Minibinder variants against a response regulatory domain-containing protein

The target was a response regulatory domain-containing protein from unclassified Candidatus Omnitrophota.

Target sequence: MVQMLKKLFGLAKKDNNEAVRKTIITVEDNDVDIKLIKRILERKYNVITAENGEVGLKMIREHKPDLVVLDCAMPVMTGNEMCKIMKQDEALRSIPVLFLTGINTPQNILECFELDAENHLSKPINPKILLAQVDAILLGHETN

Starting binder: MKKMTARELAELFLSVKNTIENSPEEIDEEDLVAFYHAEVILRRYYYKAYKNLGDEEAQKEILEASRQLIEAVNKYVEEKERRRRQ

Predicted structure:
């Protein structure tokens, strides 16, 4: 079944994006988490960090990143509110969002789906899982 | 081309989940990106389709199967890392 799944979804040989490095904006208010996420992703991606939703939205509008990694639980503007703003904006709604959440319940899954987010990832952050999720999202995104 | 129903896709995902849980030696590390990628594609296709069709039962079935597969993949990664630290 593993081979059947790989065949059906056509994990074609990935060509390098050697000419252009993808850009990720990470929005997280926790200083330890923001530094960890940056260290994990910057080995392969251009990473920009934002400490809150207001700074995050400004940077997303300015840079038009290939992916936003977004903490759900932020003060003032939650990750869910930020994602809703992005998906309502014609210039931003095509940008994939990966949520970071402390709780992985059916309600959180439904909320991600209603917000048109790409996926969600549980805290505490596992470096290998984060990188694999980001790789998978960006691979699927590049084929329009 | 063969098209799979939502139920058939959910069953495939749950079958892969069972392989990960019961026969982890069959899983290769390069399979990890393939599992996440397949889930990304499935969610994208079914998200758009269910919005257009209003099929809440198919939506629920796929979301649950998708959740279970990714949970199993994440646990597999965590277990592999724990064993490497011995």
């Amino acid at each position: 079944m593993v081979q059947m799944l790989k065949k059906l979804f056509g994990l074609a040989k990935k060509d390098n994006n050697e000419a252009v490095r993808k850009t990720i904006i990470t929005v997280e208010d926790n200083d330890v988490d923001i530094k960890l996420i940056k260290r994990i992703l910057e080995r392969k991606y251009n990473v920009i960090t934002a400490e809150n939703g207001e700074v995050g939205l400004k940077m997303i509008r300015e840079h038009k990143p290939d992916l936003v990694v977004l903490d759900c639980a932020m003060p003032v503007m939650t990750g869910n509110e930020m994602c809703k703003i992005m998906k309502q904006d014609e210039a931003l709604r095509s940008i994939p969002v990966l949520f970071l959440t402390g709780i992985n319940t059916p309600q959180n899954i439904l909320e991600c789906f209603e917000l048109d987010a790409e996926n969600h990832l549980s805290k505490p952050i596992n470096p290998k899982i984060l990188l694999a999720q980001v790789d998978a999202i960006l691979l699927g995104h590049e084929t329009n | 081309m063969k098209k799979m129903t939502a139920r058939e896709l959910a069953e495939l995902f749950l079958s892969v989940k069972n392989t990960i849980e019961n026969s982890p030696e069959e899983i290769d590390e390069e399979d990890l990106v393939a599992f996440y990628h397949a889930e990304v594609i499935l969610r994208r296709y079914y998200y758009k389709a269910y919005k257009n069709l209003g099929d809440e039962e198919a939506q629920k079935e796929i979301l649950e199967a998708s959740r279970q597969l990714i949970e199993a993949v994440n646990k597999y990664v965590e277990e592999k890392e724990r064993r490497r630290r011995q």

All structures and all changes in binding described here were computed rather than measured.

1. E81R replaced a glutamate in binder helix 3 that hydrogen-bonded to target N126. Compared with the starting design, the first baseline, the predicted result was a loss of binding. The variant could not be placed reliably on the target. Losing the hydrogen bond, or adding positive charge near target K128, may have been responsible.

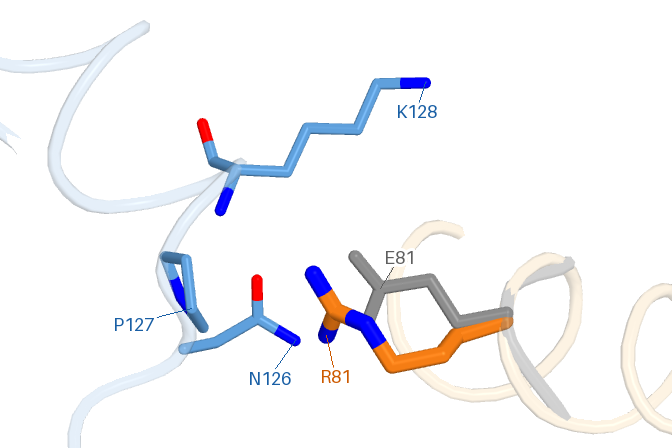
E81R overlaid on the earlier design's pose near target N126, P127 and K128, with the old side chain gray, the new one orange and target residues blue. These views use one predicted model apiece and draw its polar contacts as dashes; the text counts only contacts that most of the models share.

2. L63Q changed a helix 3 leucine that rested against target F113. With this mutation in the sequence, predicted affinity was lower. No dependable bound arrangement emerged, but a polar amide was plausibly a poorer partner than leucine for the aromatic ring.

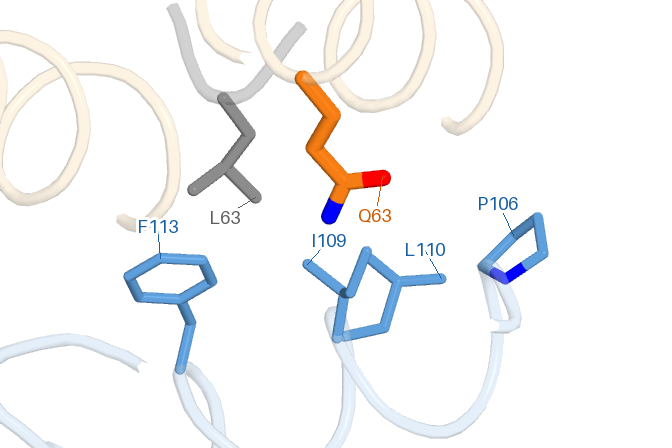
L63Q with target P106, I109, L110 and F113.

3. T19L replaced a helix 1 threonine in contact with target V2. The mutation appeared neutral for predicted binding and was not kept. The leucine reached target M1 as well as V2, while binder V40 lost its contact with target A136, so small gains and losses may have cancelled.

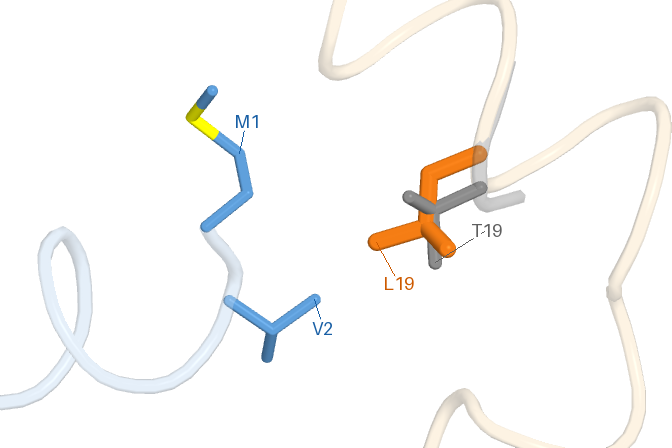
T19L beside target M1 and V2.

4. H37F changed a helix 2 histidine that lay against target L11, A136 and L139. The resulting interface was predicted to bind better, and the variant became the baseline. The phenylalanine sat among target L8, F9, A12, A136, L139 and G140, and contact with target F9 passed from binder A38 and I41 to V33 and A34. A nonpolar ring probably suited this hydrophobic patch better than the polar imidazole.

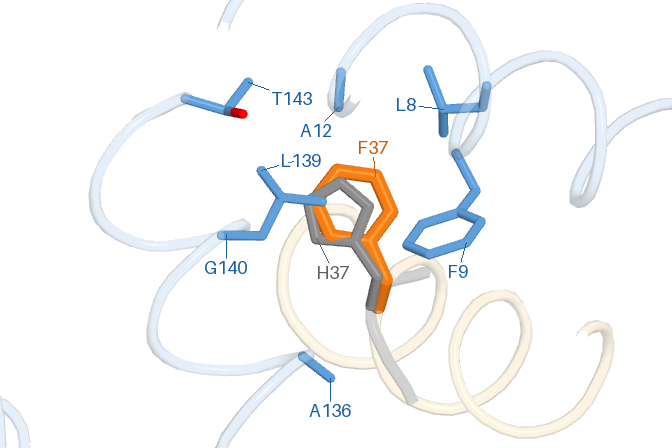
H37F among target L8, F9, A12, A136, L139 and G140.

5. K60R exchanged a helix 3 lysine that had no consistent contact with the target. The variant was predicted to bind about as well as the baseline and was not adopted. The arginine found no lasting partner either, and the charge was unchanged, which probably explained the lack of effect.

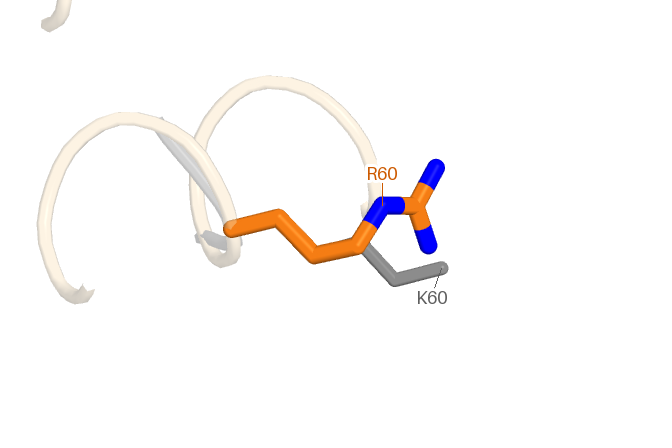
K60R, with no target residue near enough to be drawn.

6. D28W replaced an aspartate in the loop before helix 2 that had no regular partner on the target. Relative to the baseline, the computed outcome was a loss of binding. The tryptophan only grazed target K6. It may have left a large hydrophobic ring exposed while removing a useful negative charge near that lysine.

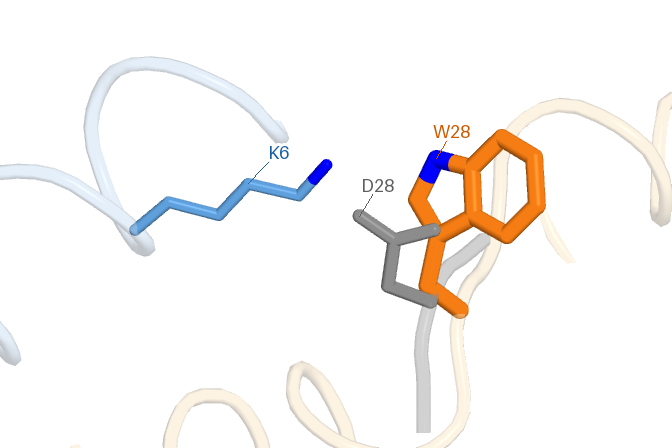
D28W near target K6.

7. F37L and E81K were made together. Binder F37 had occupied the patch around target F9, A136 and L139, and binder E81 had hydrogen-bonded to target N126. With both mutations present, predicted affinity was far lower. The bound arrangement was too uncertain to give contacts. Leucine may have filled the patch less fully, and lysine repeated the charge reversal of variant 1, but their contributions could not be separated.

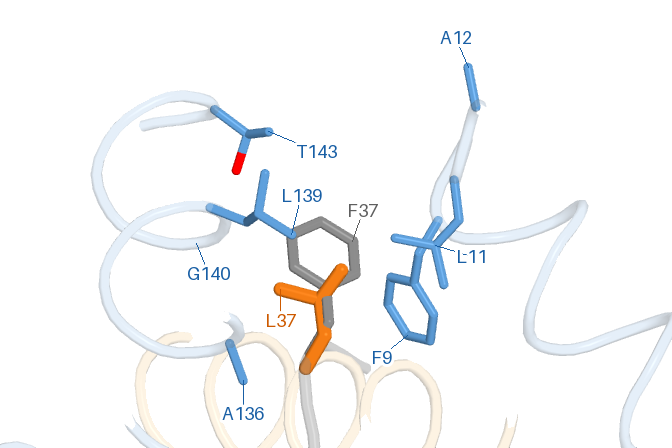
F37L with target F9, L11, A12, A136 and L139.

8. V40Y in helix 2 was combined with K60R in helix 3. The valine had only brushed target E118, I137 and G140, and the lysine had no stable contact. The pair amounted to a large predicted gain, and both mutations entered the baseline. The tyrosine packed against target N119, I137 and G140, and binder E29 gained packing against target K128. Binder R60 still had no partner. Since K60R alone had been neutral on the same baseline, the gain probably came from tyrosine filling space that valine could hardly reach.

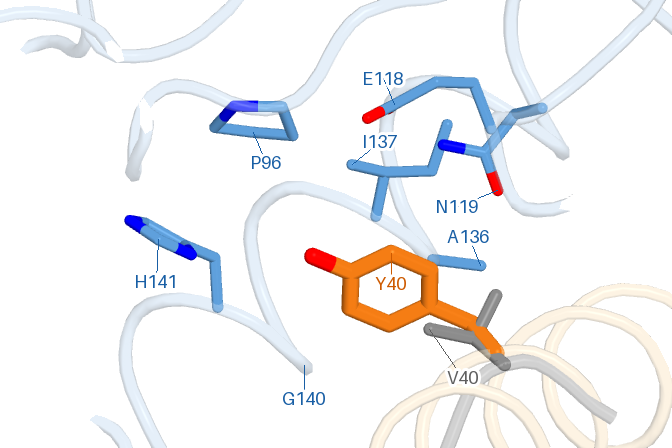
V40Y among target E118, N119, I137, G140 and H141.

9. I70T changed a helix 3 isoleucine that made only glancing contact with target Q133. The modelled interface bound about the same, and the baseline stood. The threonine skimmed Q133 just as lightly, suggesting that this position contributed little. Elsewhere, binder K51 gained a hydrogen bond to the backbone of target E114 and binder L63 met target L110, without evident benefit.

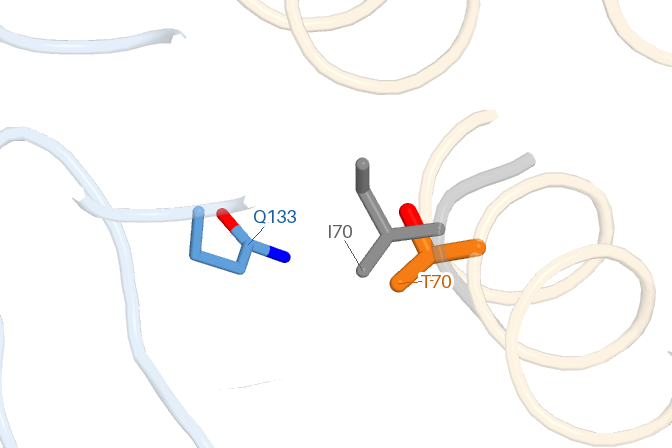
I70T beside target Q133.

10. A38F changed a helix 2 alanine touching target L5, and Q68K changed a helix 3 glutamine with no persistent contact. The variant was expected to bind about equally well and was not carried forward. The phenylalanine reached target L5, L8 and F9, while the lysine remained unengaged. However, binder S15, V16 and F37 lost contact with target M1, V2 and L8, respectively, so the larger ring may have merely traded old packing for new.

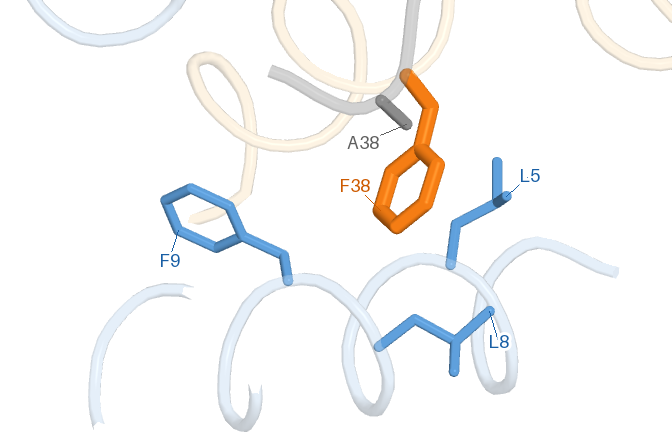
A38F with target L5, L8 and F9.

11. A38T altered the same alanine beside target L5, together with E56T at a helix 3 position that lacked a regular partner. Against the baseline, the predicted result was weaker binding. Binder T38 kept the L5 contact and hydrogen-bonded to its backbone, while T56 made no lasting contact. Binder S15 and V16 again parted from target M1 and V2. Threonine may have disturbed helix 1 packing without the compensating surface of phenylalanine, although E56T could also have contributed.

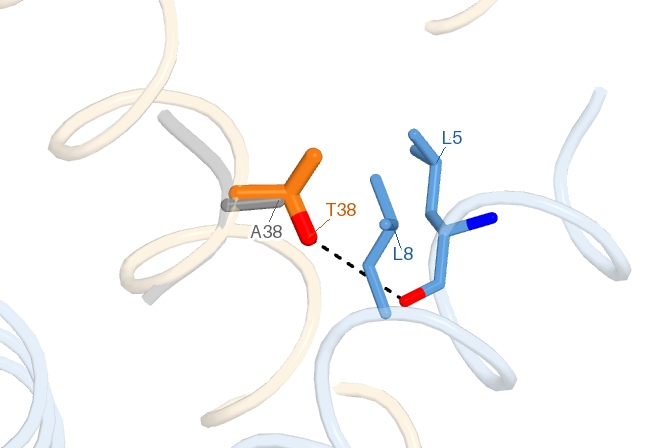
A38T beside target L5 and L8.

12. E29Q and N74H were introduced together. Binder E29, in helix 2, had packed against target K128 and formed a salt bridge with it, and N74, in helix 3, had touched target I129. Once both were in place, computed affinity was much lower. The glutamine hydrogen-bonded to the K128 backbone, the histidine stayed against I129, and helix 1 lost contacts with target M1, V2 and L5. The missing salt bridge was a plausible cause, but neither mutation was tested alone.

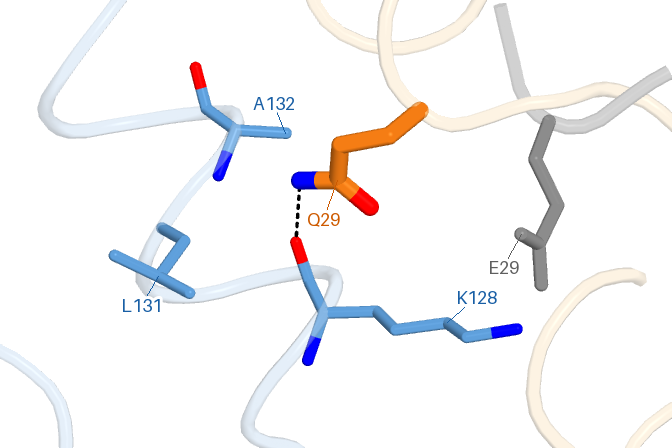
E29Q near target K128, L131 and A132, with the old binder overlaid on the new pose.

13. Y47F removed the hydroxyl from a helix 2 tyrosine that lay against target A117. The mutation came out as a gain in predicted binding and joined the baseline. The phenylalanine contacted target F113 as well as A117, and binder Q59 also met F113. Without a polar tip needing water or a bonding partner, the ring probably settled more readily against this hydrophobic surface.

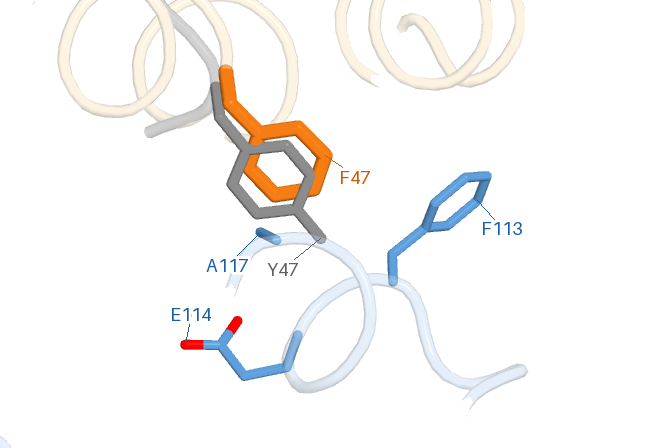
Y47F with target F113, E114 and A117.

14. A38F was paired with K48E, both in helix 2. The alanine had touched target L5, and the lysine had no consistent partner. This interface was predicted to bind worse. The phenylalanine met target L5 and L8, but binder L12 lost target M4 and L5, and binder S15 lost target M1. The glutamate lay near the similarly charged target D116. Because A38F had been tolerated in variant 10, repulsion was a reasonable suspect, though the baseline and accompanying mutation both differed.

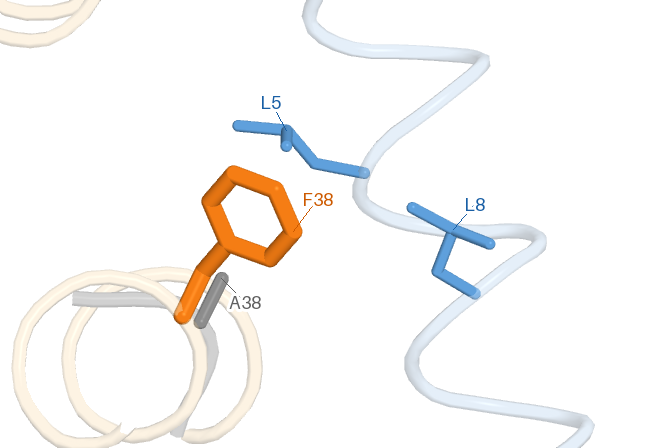
A38F beside target L5 and L8.

15. Y40M and R60E replaced the tyrosine lying against target N119, I137 and G140 and the arginine that, in this baseline, rested on target F113. The variant was predicted to bind far worse. The methionine retained only I137, and the glutamate had no stable contact. The binder shifted, and its R43 lost hydrogen bonds to target A117 and N119. Reduced packing at either mutated position could have caused the shift.

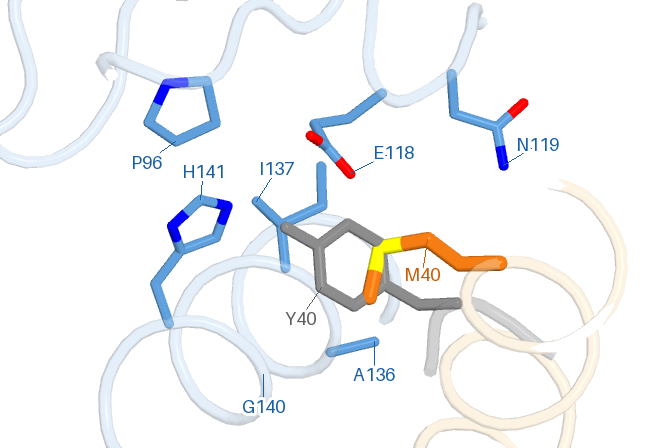
Y40M among target E118, N119, I137 and G140.

16. N74E changed the helix 3 asparagine next to target I129. Set against the baseline, the computed outcome was a large loss of binding. The glutamate still touched I129, so the local contact did not explain the result. Farther away, binder Y40 moved from target N119 to E118, binder R43 lost its bond to the backbone of target A117, and binder L12 left target L5. The mutation may have altered how the whole binder was seated.

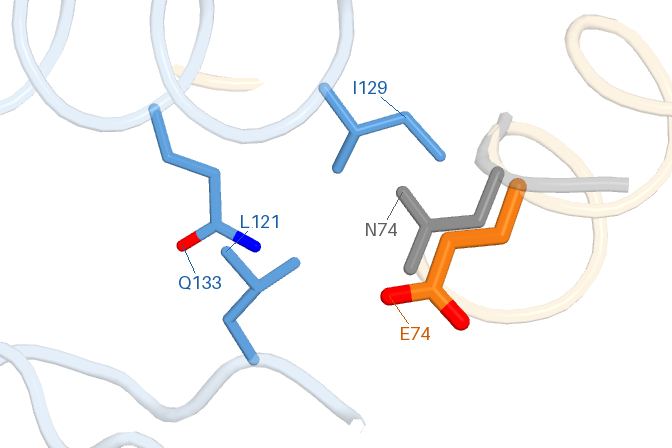
N74E with target L121, I129 and Q133.

17. R43Y replaced the helix 2 arginine that hydrogen-bonded to target N119 and to the backbone of target A117. With tyrosine there, predicted affinity fell sharply. No reliable placement on the target was found. A rigid ring probably could not reproduce the bonds made by arginine's long side chain and guanidinium group.

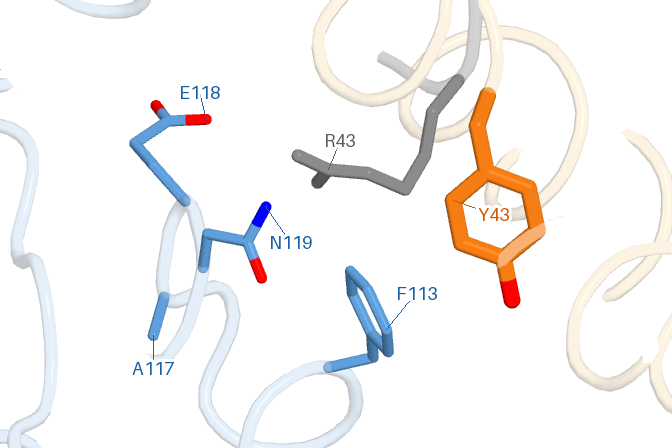
R43Y with target F113, A117, E118 and N119.

18. Y40F removed the hydroxyl from the helix 2 tyrosine in contact with target N119, I137 and G140. The mutation amounted to a large loss in predicted binding. The phenylalanine lay against target E118 instead, binder R43 lost its hydrogen bonds to target A117 and N119, and binder L12 lost target L5. The hydroxyl may have helped orient the ring at this partly polar site, although the baseline showed no hydrogen bond from it.

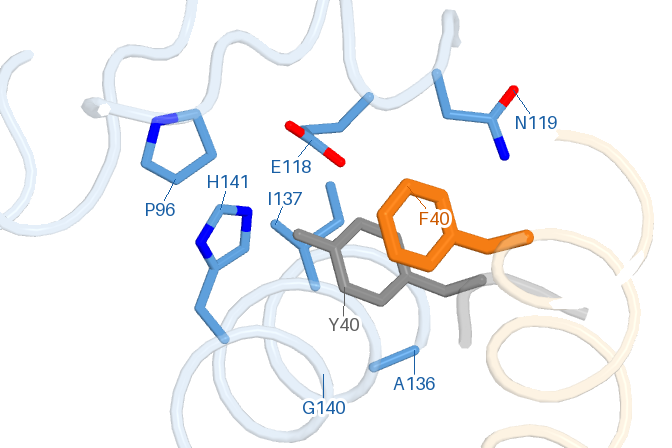
Y40F among target P96, E118, N119, I137 and G140.

The best design overall was variant 13, which carried H37F, V40Y, Y47F and K60R. It was predicted to bind far better than the starting design, and its interface was modelled with confidence.

Final binder: MKKMTARELAELFLSVKNTIENSPEEIDEEDLVAFYFAEYILRRYYFKAYKNLGDEEAQREILEASRQLIEAVNKYVEEKERRRRQ

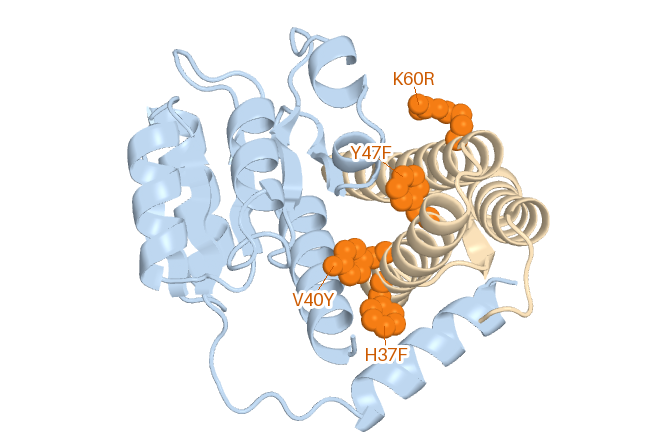
The final complex, with the target pale blue, the binder pale orange and side chains that differ from the start shown as orange spheres.

The predictions favored a binder whose helix 2 presented aromatic side chains matched to their surroundings. Phenylalanine suited position 37, in the hydrophobic patch around target F9, A136 and L139, and position 47, against target F113 and A117. Position 40, beside target N119 and I137, did best with tyrosine, for which phenylalanine was no substitute. Arginine was favored at position 43, where it bonded to target A117 and N119.

Around this core, the predictions favored keeping binder L63 against target F113, a neutral asparagine at 74 beside target I129, and glutamate at 81 near target N126. Glutamate at 29, paired with target K128, also looked useful, though that evidence came from a double mutation. Extra bulk at binder positions 19 and 38 brought no predicted benefit. The changes to avoid were tryptophan at loop position 28, positive charge at 81, possibly negative charge at 48, and substitutions that drew binder Y40 and R43 away from target N119.